The surface that the binder covered was largely helical: a patch of methionines and other nonpolar side chains, bordered by charged residues and by loops bearing aromatic rings. It belonged to a DRBM domain-containing protein from Sordariales, and the sequence used may represent only one domain.

Target sequence: MAYCRWTDMLKEICRVNNIAEPEYKLFSDRRGGRTAWSSTVYVSGAPYNSRFWYDGQYLQNAREDAAEVALKCIMPVLMCSPASSPSTSSTTPNLGRRY

Starting design, a minibinder of 75 residues: NPPNPSGLSPEEREMEMFTYATVIEILKLAKISRRLARRARRKGRRTILKYAKQAQELLATLNQQYSLILKRAAQ

In silico complex, binder last:
Amino acid sequence: MAYCRWTDMLKEICRVNNIAEPEYKLFSDRRGGRTAWSSTVYVSGAPYNSRFWYDGQYLQNAREDAAEVALKCIMPVLMCSPASSPSTSSTTPNLGRRY
Amino acid sequence: NPPNPSGLSPEEREMEMFTYATVIEILKLAKISRRLARRARRKGRRTILKYAKQAQELLATLNQQYSLILKRAAQ
């Protein structure tokens, strides 16, 4: 098992499919003296947002959250079309698979 | 302590990651097989393409069932 992080797996799947390396942005929101952080990862220009906001000591967890979201959205489509970009068609309920 | 968005145990989260890592490695194998097919003699090329297609179809079937189970656990 070579992979220990969702960010590592997302980077590798992008590399294998000749997609540019994922780019991460961090966003902060300060309320009542606390700062909370979230992340968005961009894959081929498409944004994938972390599901949660993290305390400042867990910034990498925000990136991992975003990477997990991205990989789980992209992987099913790549498995159905190994030579092409993810499909945007949604005529089926099966996670982007035909049928 | 960071949030646990899935509700899965640490062991189940590790298995989830292993599943996705395994899918990545199988996709790499399929691409290698297709590259070899393009360079092989006509007869050998067709055989390699057949294996690559079969591996990909099997992976898609297994991942669909397994990912749905993991996805429900993560909700």

Nothing here was measured: the structures and all effects on binding were computed, and are best read as plausible estimates.

The binder laid its first helix across the patch, with its Met17, Tyr20, Val23 and Ile24 against target residues including Trp6, Met9, Ile13 and Met75. Its N-terminal loop reached target Phe52. Each step altered the best design so far, called the reference, and was compared with it.

Step 1 applied R35K/R72K to the starting design. Neither arginine, one in each binder helix, had a lasting contact with the target. The pair was predicted to be neutral and was not kept. The lysines made no lasting contact either, and preserving the positive charge away from the interface probably left little to change.

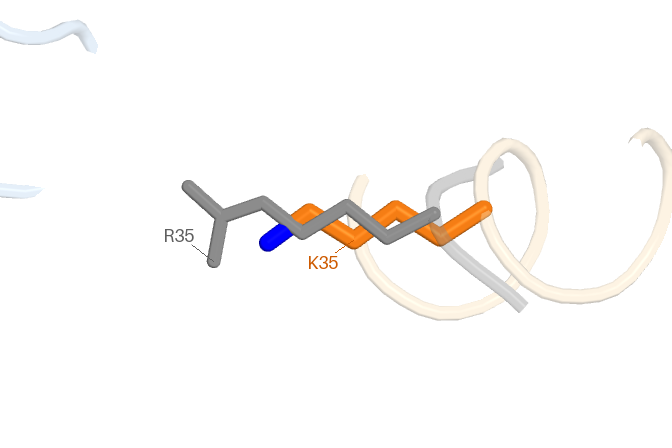
R35K is shown with the old side chain in gray and the new in orange; target residues, blue in these close-ups, were too distant to be drawn here. Throughout, dashed lines are the polar contacts of just the one model drawn; the text goes by what most predictions agree on, which may be fewer bonds.

Step 2 combined P2I/K31V. Binder Pro2, in the loop, had grazed target Asn61, while Lys31, in the first helix, had rested on target Val16 and hydrogen-bonded to its backbone. Predicted affinity rose, and this design became the reference. Ile2 lightly touched target Tyr58 and Asn61, and Val31 kept only a glancing contact with Val16. The binder's second helix also engaged target Met79, with Asn63 bonding to its backbone and Ser67 lying against it. These gains may have outweighed the lost hydrogen bond, but neither substitution could be credited alone.

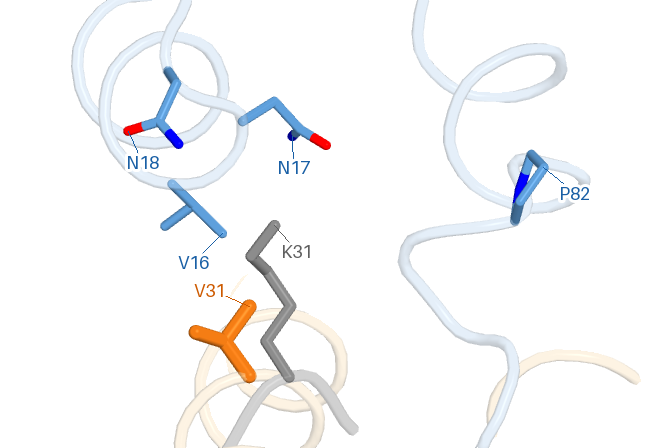
K31V is shown with target Val16, Asn17, Asn18 and Pro82.

In step 3, R13K replaced an arginine of the first helix that had formed a salt bridge with target Glu68, close to the like charge of target Lys72. The variant scored below the reference. Lys13 found no stable partner. Binder Leu27 gained contacts with target Ile13 and Met79, but binder Pro5 left target Arg51 and binder Ser67 left Met79. Lysine has a shorter reach and fewer hydrogen-bond donors than arginine, which may have let the binder settle differently.

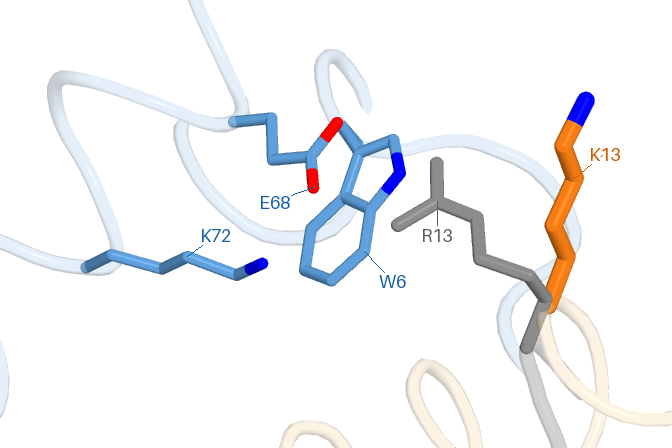
R13K appears beside target Trp6, Glu68 and Lys72.

Step 4 tested E16Y, one helical turn further on. Binder Glu16 had lain against target Trp6 and paired with target Lys72, near the negative charge of target Glu68. The substitution was predicted to be strongly deleterious, and the binder could no longer be placed reliably. Tyrosine removed the charge that complemented Lys72, and its ring was perhaps too bulky for the site.

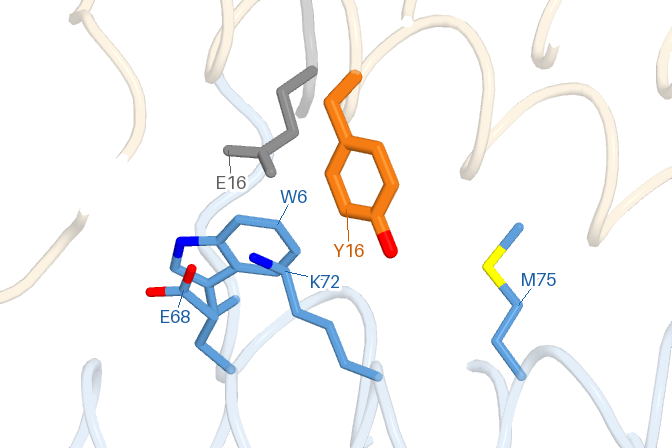
E16Y is drawn with target Trp6, Glu68, Lys72 and Met75.

Step 5 was K28L. In the first helix, Lys28 had formed a salt bridge with target Glu12, hydrogen-bonded to target Tyr3, and leaned on target Glu12 and Val16, with target Arg15 nearby. Predicted affinity fell sharply, and no trustworthy bound arrangement emerged. Leucine could imitate the hydrocarbon stem of lysine but not its charged tip, suggesting that the polar interactions mattered more than any repulsion from Arg15.

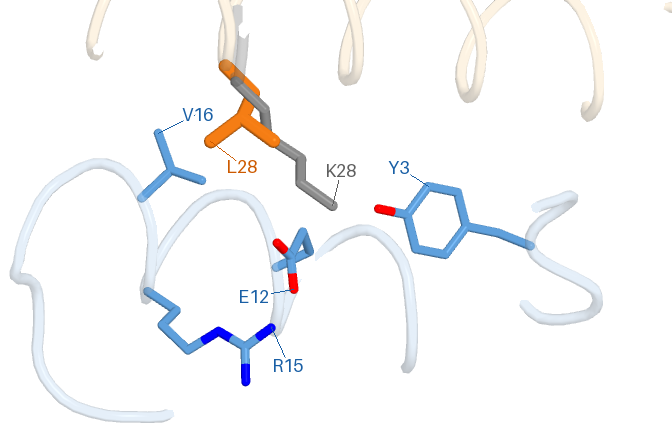
K28L is shown among target Tyr3, Glu12, Arg15 and Val16.

Step 6, A21M, enlarged a first-helix residue that had sat against target Tyr3. It scored about level with the reference and was not carried forward. Met21 touched the same tyrosine and gained no other steady partner, so the position apparently had room for a longer side chain without rewarding it.

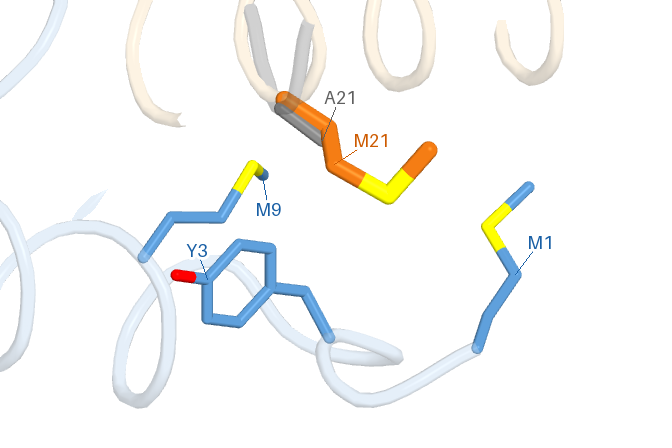
A21M appears with target Met1, Tyr3 and Met9.

Step 7 made two substitutions in the first helix, E25K/K28F. Both original residues had hydrogen-bonded to target Tyr3, and Lys28 had also contacted target Glu12 and Val16. The pair was expected to reduce affinity greatly, and the position of the binder became uncertain. Phenylalanine, like leucine before it, could not form the salt bridge to Glu12. That loss may have been sufficient, so the effect of reversing the charge at binder position 25 remained unknown.

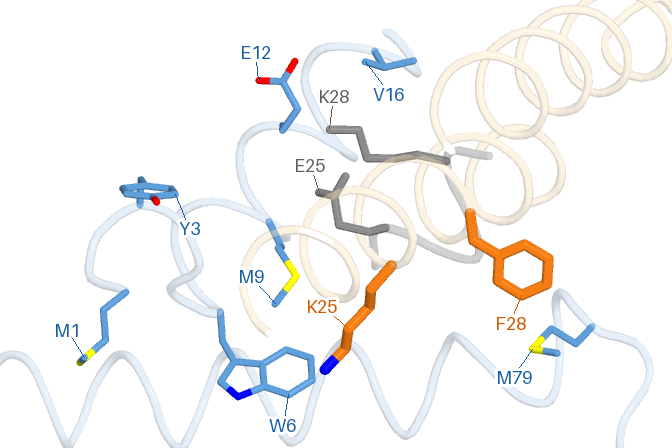
E25K/K28F is shown with target residues including Tyr3, Met9, Glu12 and Val16.

Step 8 introduced N1W at the binder's N-terminus, where Asn1 had touched and hydrogen-bonded to target Tyr58. The substitution was predicted to be deleterious. Trp1 lay instead against target Arg34, Ala36, Trp53 and Tyr54, while binder Asn63 and Ser67 lost their hold on target Met79. Accommodating the large ring at one end of the interface seemingly cost contacts elsewhere.

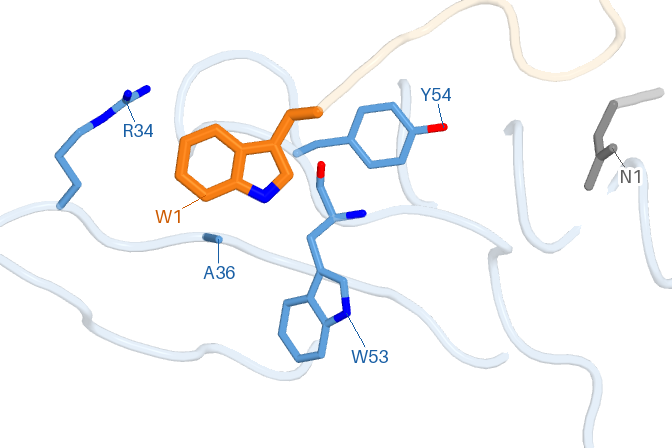
N1W is shown with target Arg34, Ala36, Trp53 and Tyr54, with the old binder laid onto the new pose.

In step 9, Q65M changed a second-helix glutamine that had no persistent contact with the target. The variant scored above the reference and replaced it, adding Q65M to P2I/K31V. Met65 had no persistent target contact either, and binder Ser67 lost its contact with target Met79. The contacts did not explain the gain; an effect on the binder's own fold was one possibility.

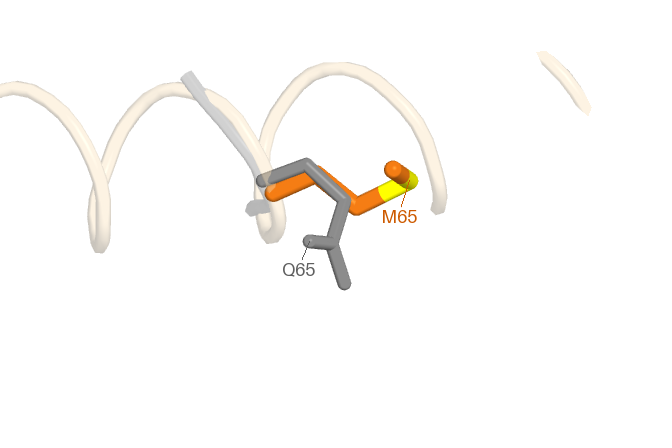
Q65M is shown with no target residue near enough to draw.

Step 10, L49K, altered another second-helix residue without a steady target partner. Predicted affinity fell steeply. Lys49 also stayed off the target, but binder Leu70 came away from target Met79, while binder Leu27 and Val31 settled onto target Met79 and Val16, respectively. A charge in place of leucine may have disturbed the packing between the binder's helices.

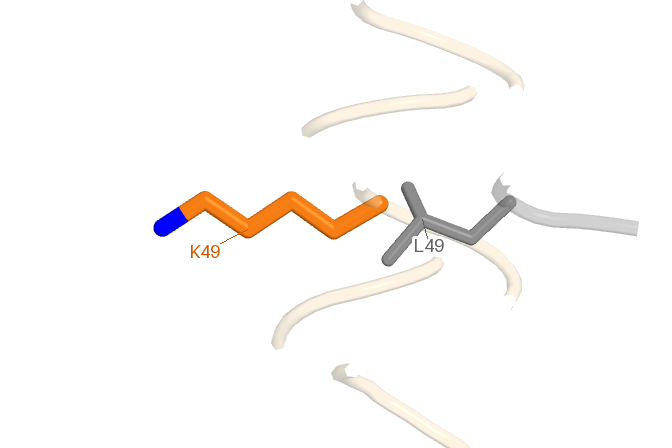
L49K is shown with no target residue in range.

Step 11 joined P5I/V23S. In the binder's loop, Pro5 had rested on target Phe52, and in its first helix Val23 had met target Met75 and Met79. The combination scored far below the reference and gave no dependable model of the complex. Serine is a poor match for two methionines, and losing proline could have loosened the loop, but the two effects could not be separated.

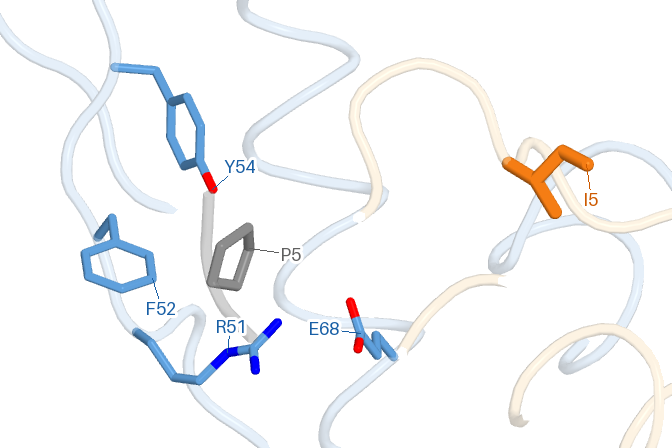
P5I appears with target Arg51, Phe52, Tyr54 and Glu68, with the variant laid onto the earlier design's pose.

Step 12 was N63D. From the second helix, Asn63 had lain against target Met79 and hydrogen-bonded to its backbone. The substitution was expected to reduce affinity severely. Asp63 only brushed Met79, and the binder shifted on the target. Aspartate has nearly the shape of asparagine but lacks its amide donor and adds a charge, so the lost hydrogen bond was a likely cause.

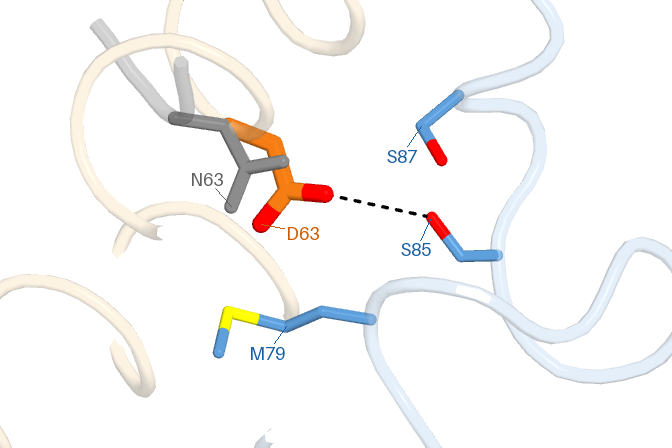
N63D is drawn with target Met79, Ser85 and Ser87.

Step 13 placed two aromatic residues in the first helix, M17W/V23Y. Met17 had contacted target Cys4, Arg5, Trp6 and Met9, and Val23 had contacted target Met75 and Met79. The pair was predicted to be highly deleterious. The rings kept all those partners except Arg5, yet the binder moved. Its Glu16 lost packing against target Trp6, its Glu25 the hydrogen bond to target Tyr3, and its Lys28 packing against target Glu12. One or both rings were probably too large for the helix to sit as before.

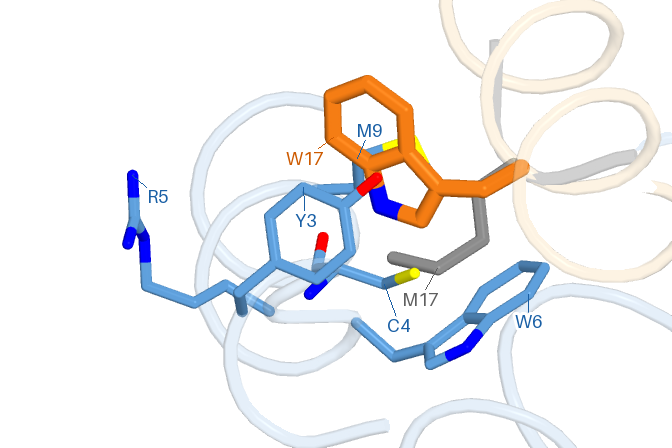
M17W is shown with target Tyr3, Cys4, Arg5, Trp6 and Met9.

Step 14, E16D, returned to the binder glutamate that had touched target Trp6 and paired with target Lys72 near target Glu68. The substitution was predicted to be beneficial and was incorporated into the reference. Asp16 kept the same partners, while binder Arg13 lost both its salt bridge to Glu68 and its proximity to Lys72. Together with E16Y, this suggested that the site suited a compact acid. It also showed that the Arg13 salt bridge was dispensable in this setting, so its loss might not fully explain step 3.

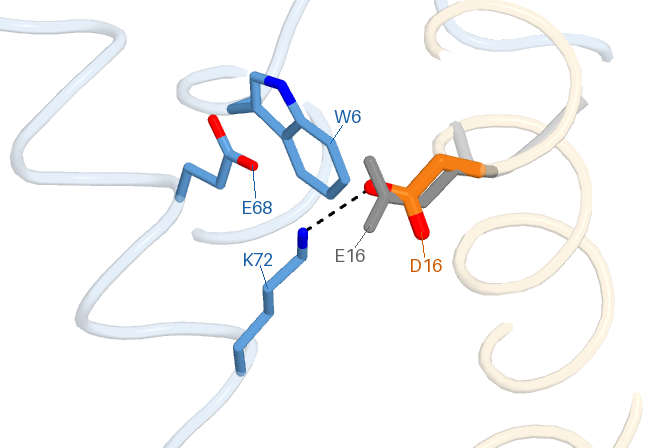
E16D appears beside target Trp6, Glu68 and Lys72.

Step 15 tried R72K alone, at a second-helix arginine with no lasting target contact. Predicted affinity was essentially unchanged, and the reference stood. Lys72 likewise had no partner on the target, consistent with a position that accepted either basic residue.

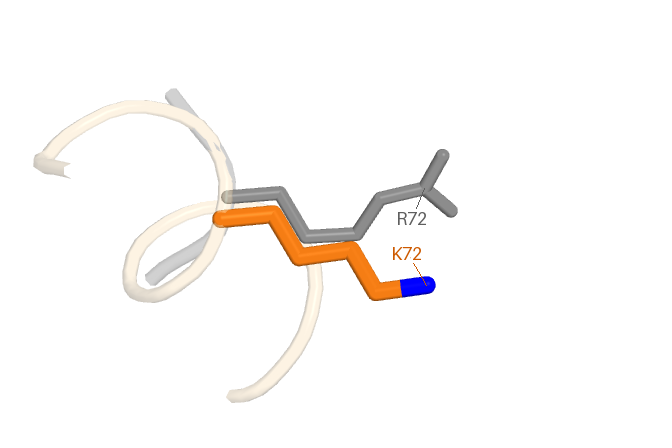
R72K is shown with no target residue close enough to appear.

Step 16 paired R35K/R41Y in the first helix, where neither arginine had steadily touched the target. The variant scored far below the reference. The new residues made no steady contact either, but the interface rearranged. Binder Ile24 left target Ile13, and target Met79 lost its hydrogen bond with binder Asn63 and its contact with binder Leu70, although binder Leu27 and Val31 gained packing. Since R35K had been part of a neutral pair in step 1, suspicion fell on R41Y.

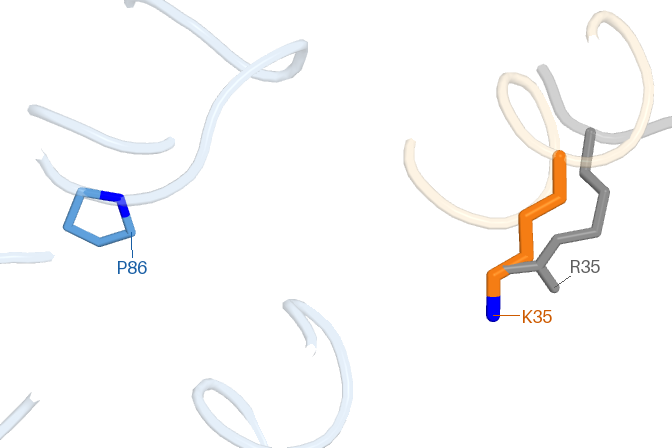
R35K is drawn with target Pro86.

Step 17 isolated R41Y, again replacing an arginine that lay outside the interface. A large fall in predicted affinity followed, with no reliable placement of the binder. This substitution could therefore account for the preceding result by itself. Target contacts offered no reason, though Arg41 may have supported the binder's fold.

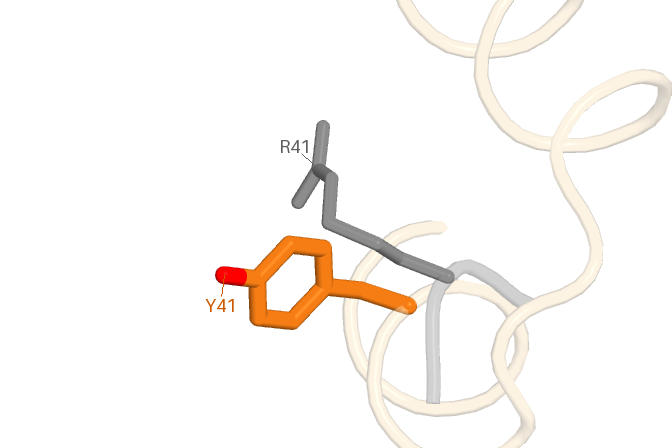
R41Y is shown with the variant laid onto the earlier design's pose and no target residue near enough to draw.

In step 18, R34P replaced a first-helix arginine that had leaned on target Ala83. It was predicted to be strongly deleterious, and the bound arrangement was left unresolved. Proline lacks the backbone amide hydrogen that a helix uses, so distortion of the helix probably added to the loss of the contact.

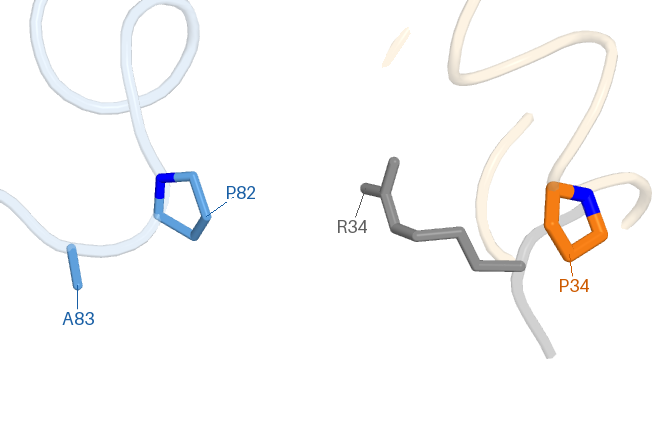
R34P appears with target Pro82 and Ala83.

The best design overall was the one from step 14, carrying P2I/E16D/K31V/Q65M. It scored far above the starting design, and its interface was predicted with confidence.

Final sequence: NIPNPSGLSPEEREMDMFTYATVIEILKLAVISRRLARRARRKGRRTILKYAKQAQELLATLNQMYSLILKRAAQ

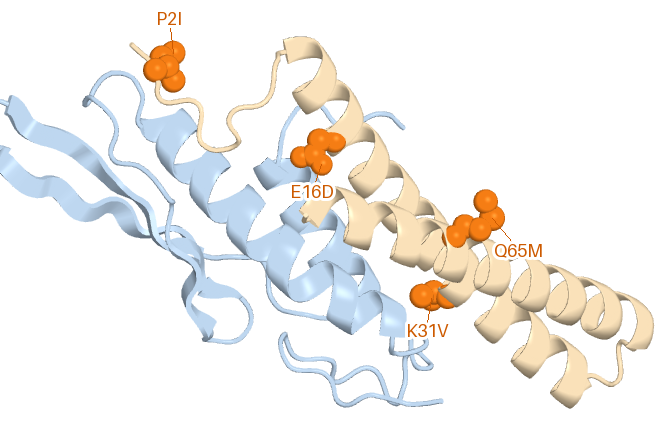
The whole final complex is shown with the target in pale blue, the binder in pale orange and the side chains that differ from the start as orange spheres.

Against this target, the predictions favored a helix with a nonpolar face of moderate bulk. Binder Met17, Tyr20, Val23, Ile24 and Leu27 covered target Trp6, Met9, Ile13, Met75 and Met79. Methionine was tolerated in place of binder Ala21, but aromatic rings at positions 17 and 23 together were not. Around this face, the predictions favored complementary polar groups: an acid at binder position 16, preferably aspartate, for target Lys72, and lysine at 28 for target Glu12. Binder Glu25 supplied a hydrogen bond to target Tyr3, though it was never tested alone.

On one flank, binder Ile2, Pro3 and Pro5 lay against target Tyr58, Tyr54 and Phe52; Ile2 had been favored jointly with Val31. On the other, binder Asn63 and Leu70 held target Met79, with the neutral amide at 63 much preferred to an acid. The predictions argued against tryptophan at binder position 1, lysine at 13, tyrosine at 16, nonpolar residues at 28, proline at 34 and the P5I/V23S pair. They also favored Arg41, Leu49 and Met65 in the binder, none of which steadily touched the target, so the residues that presumably held the fold together deserved as much care as the binding face.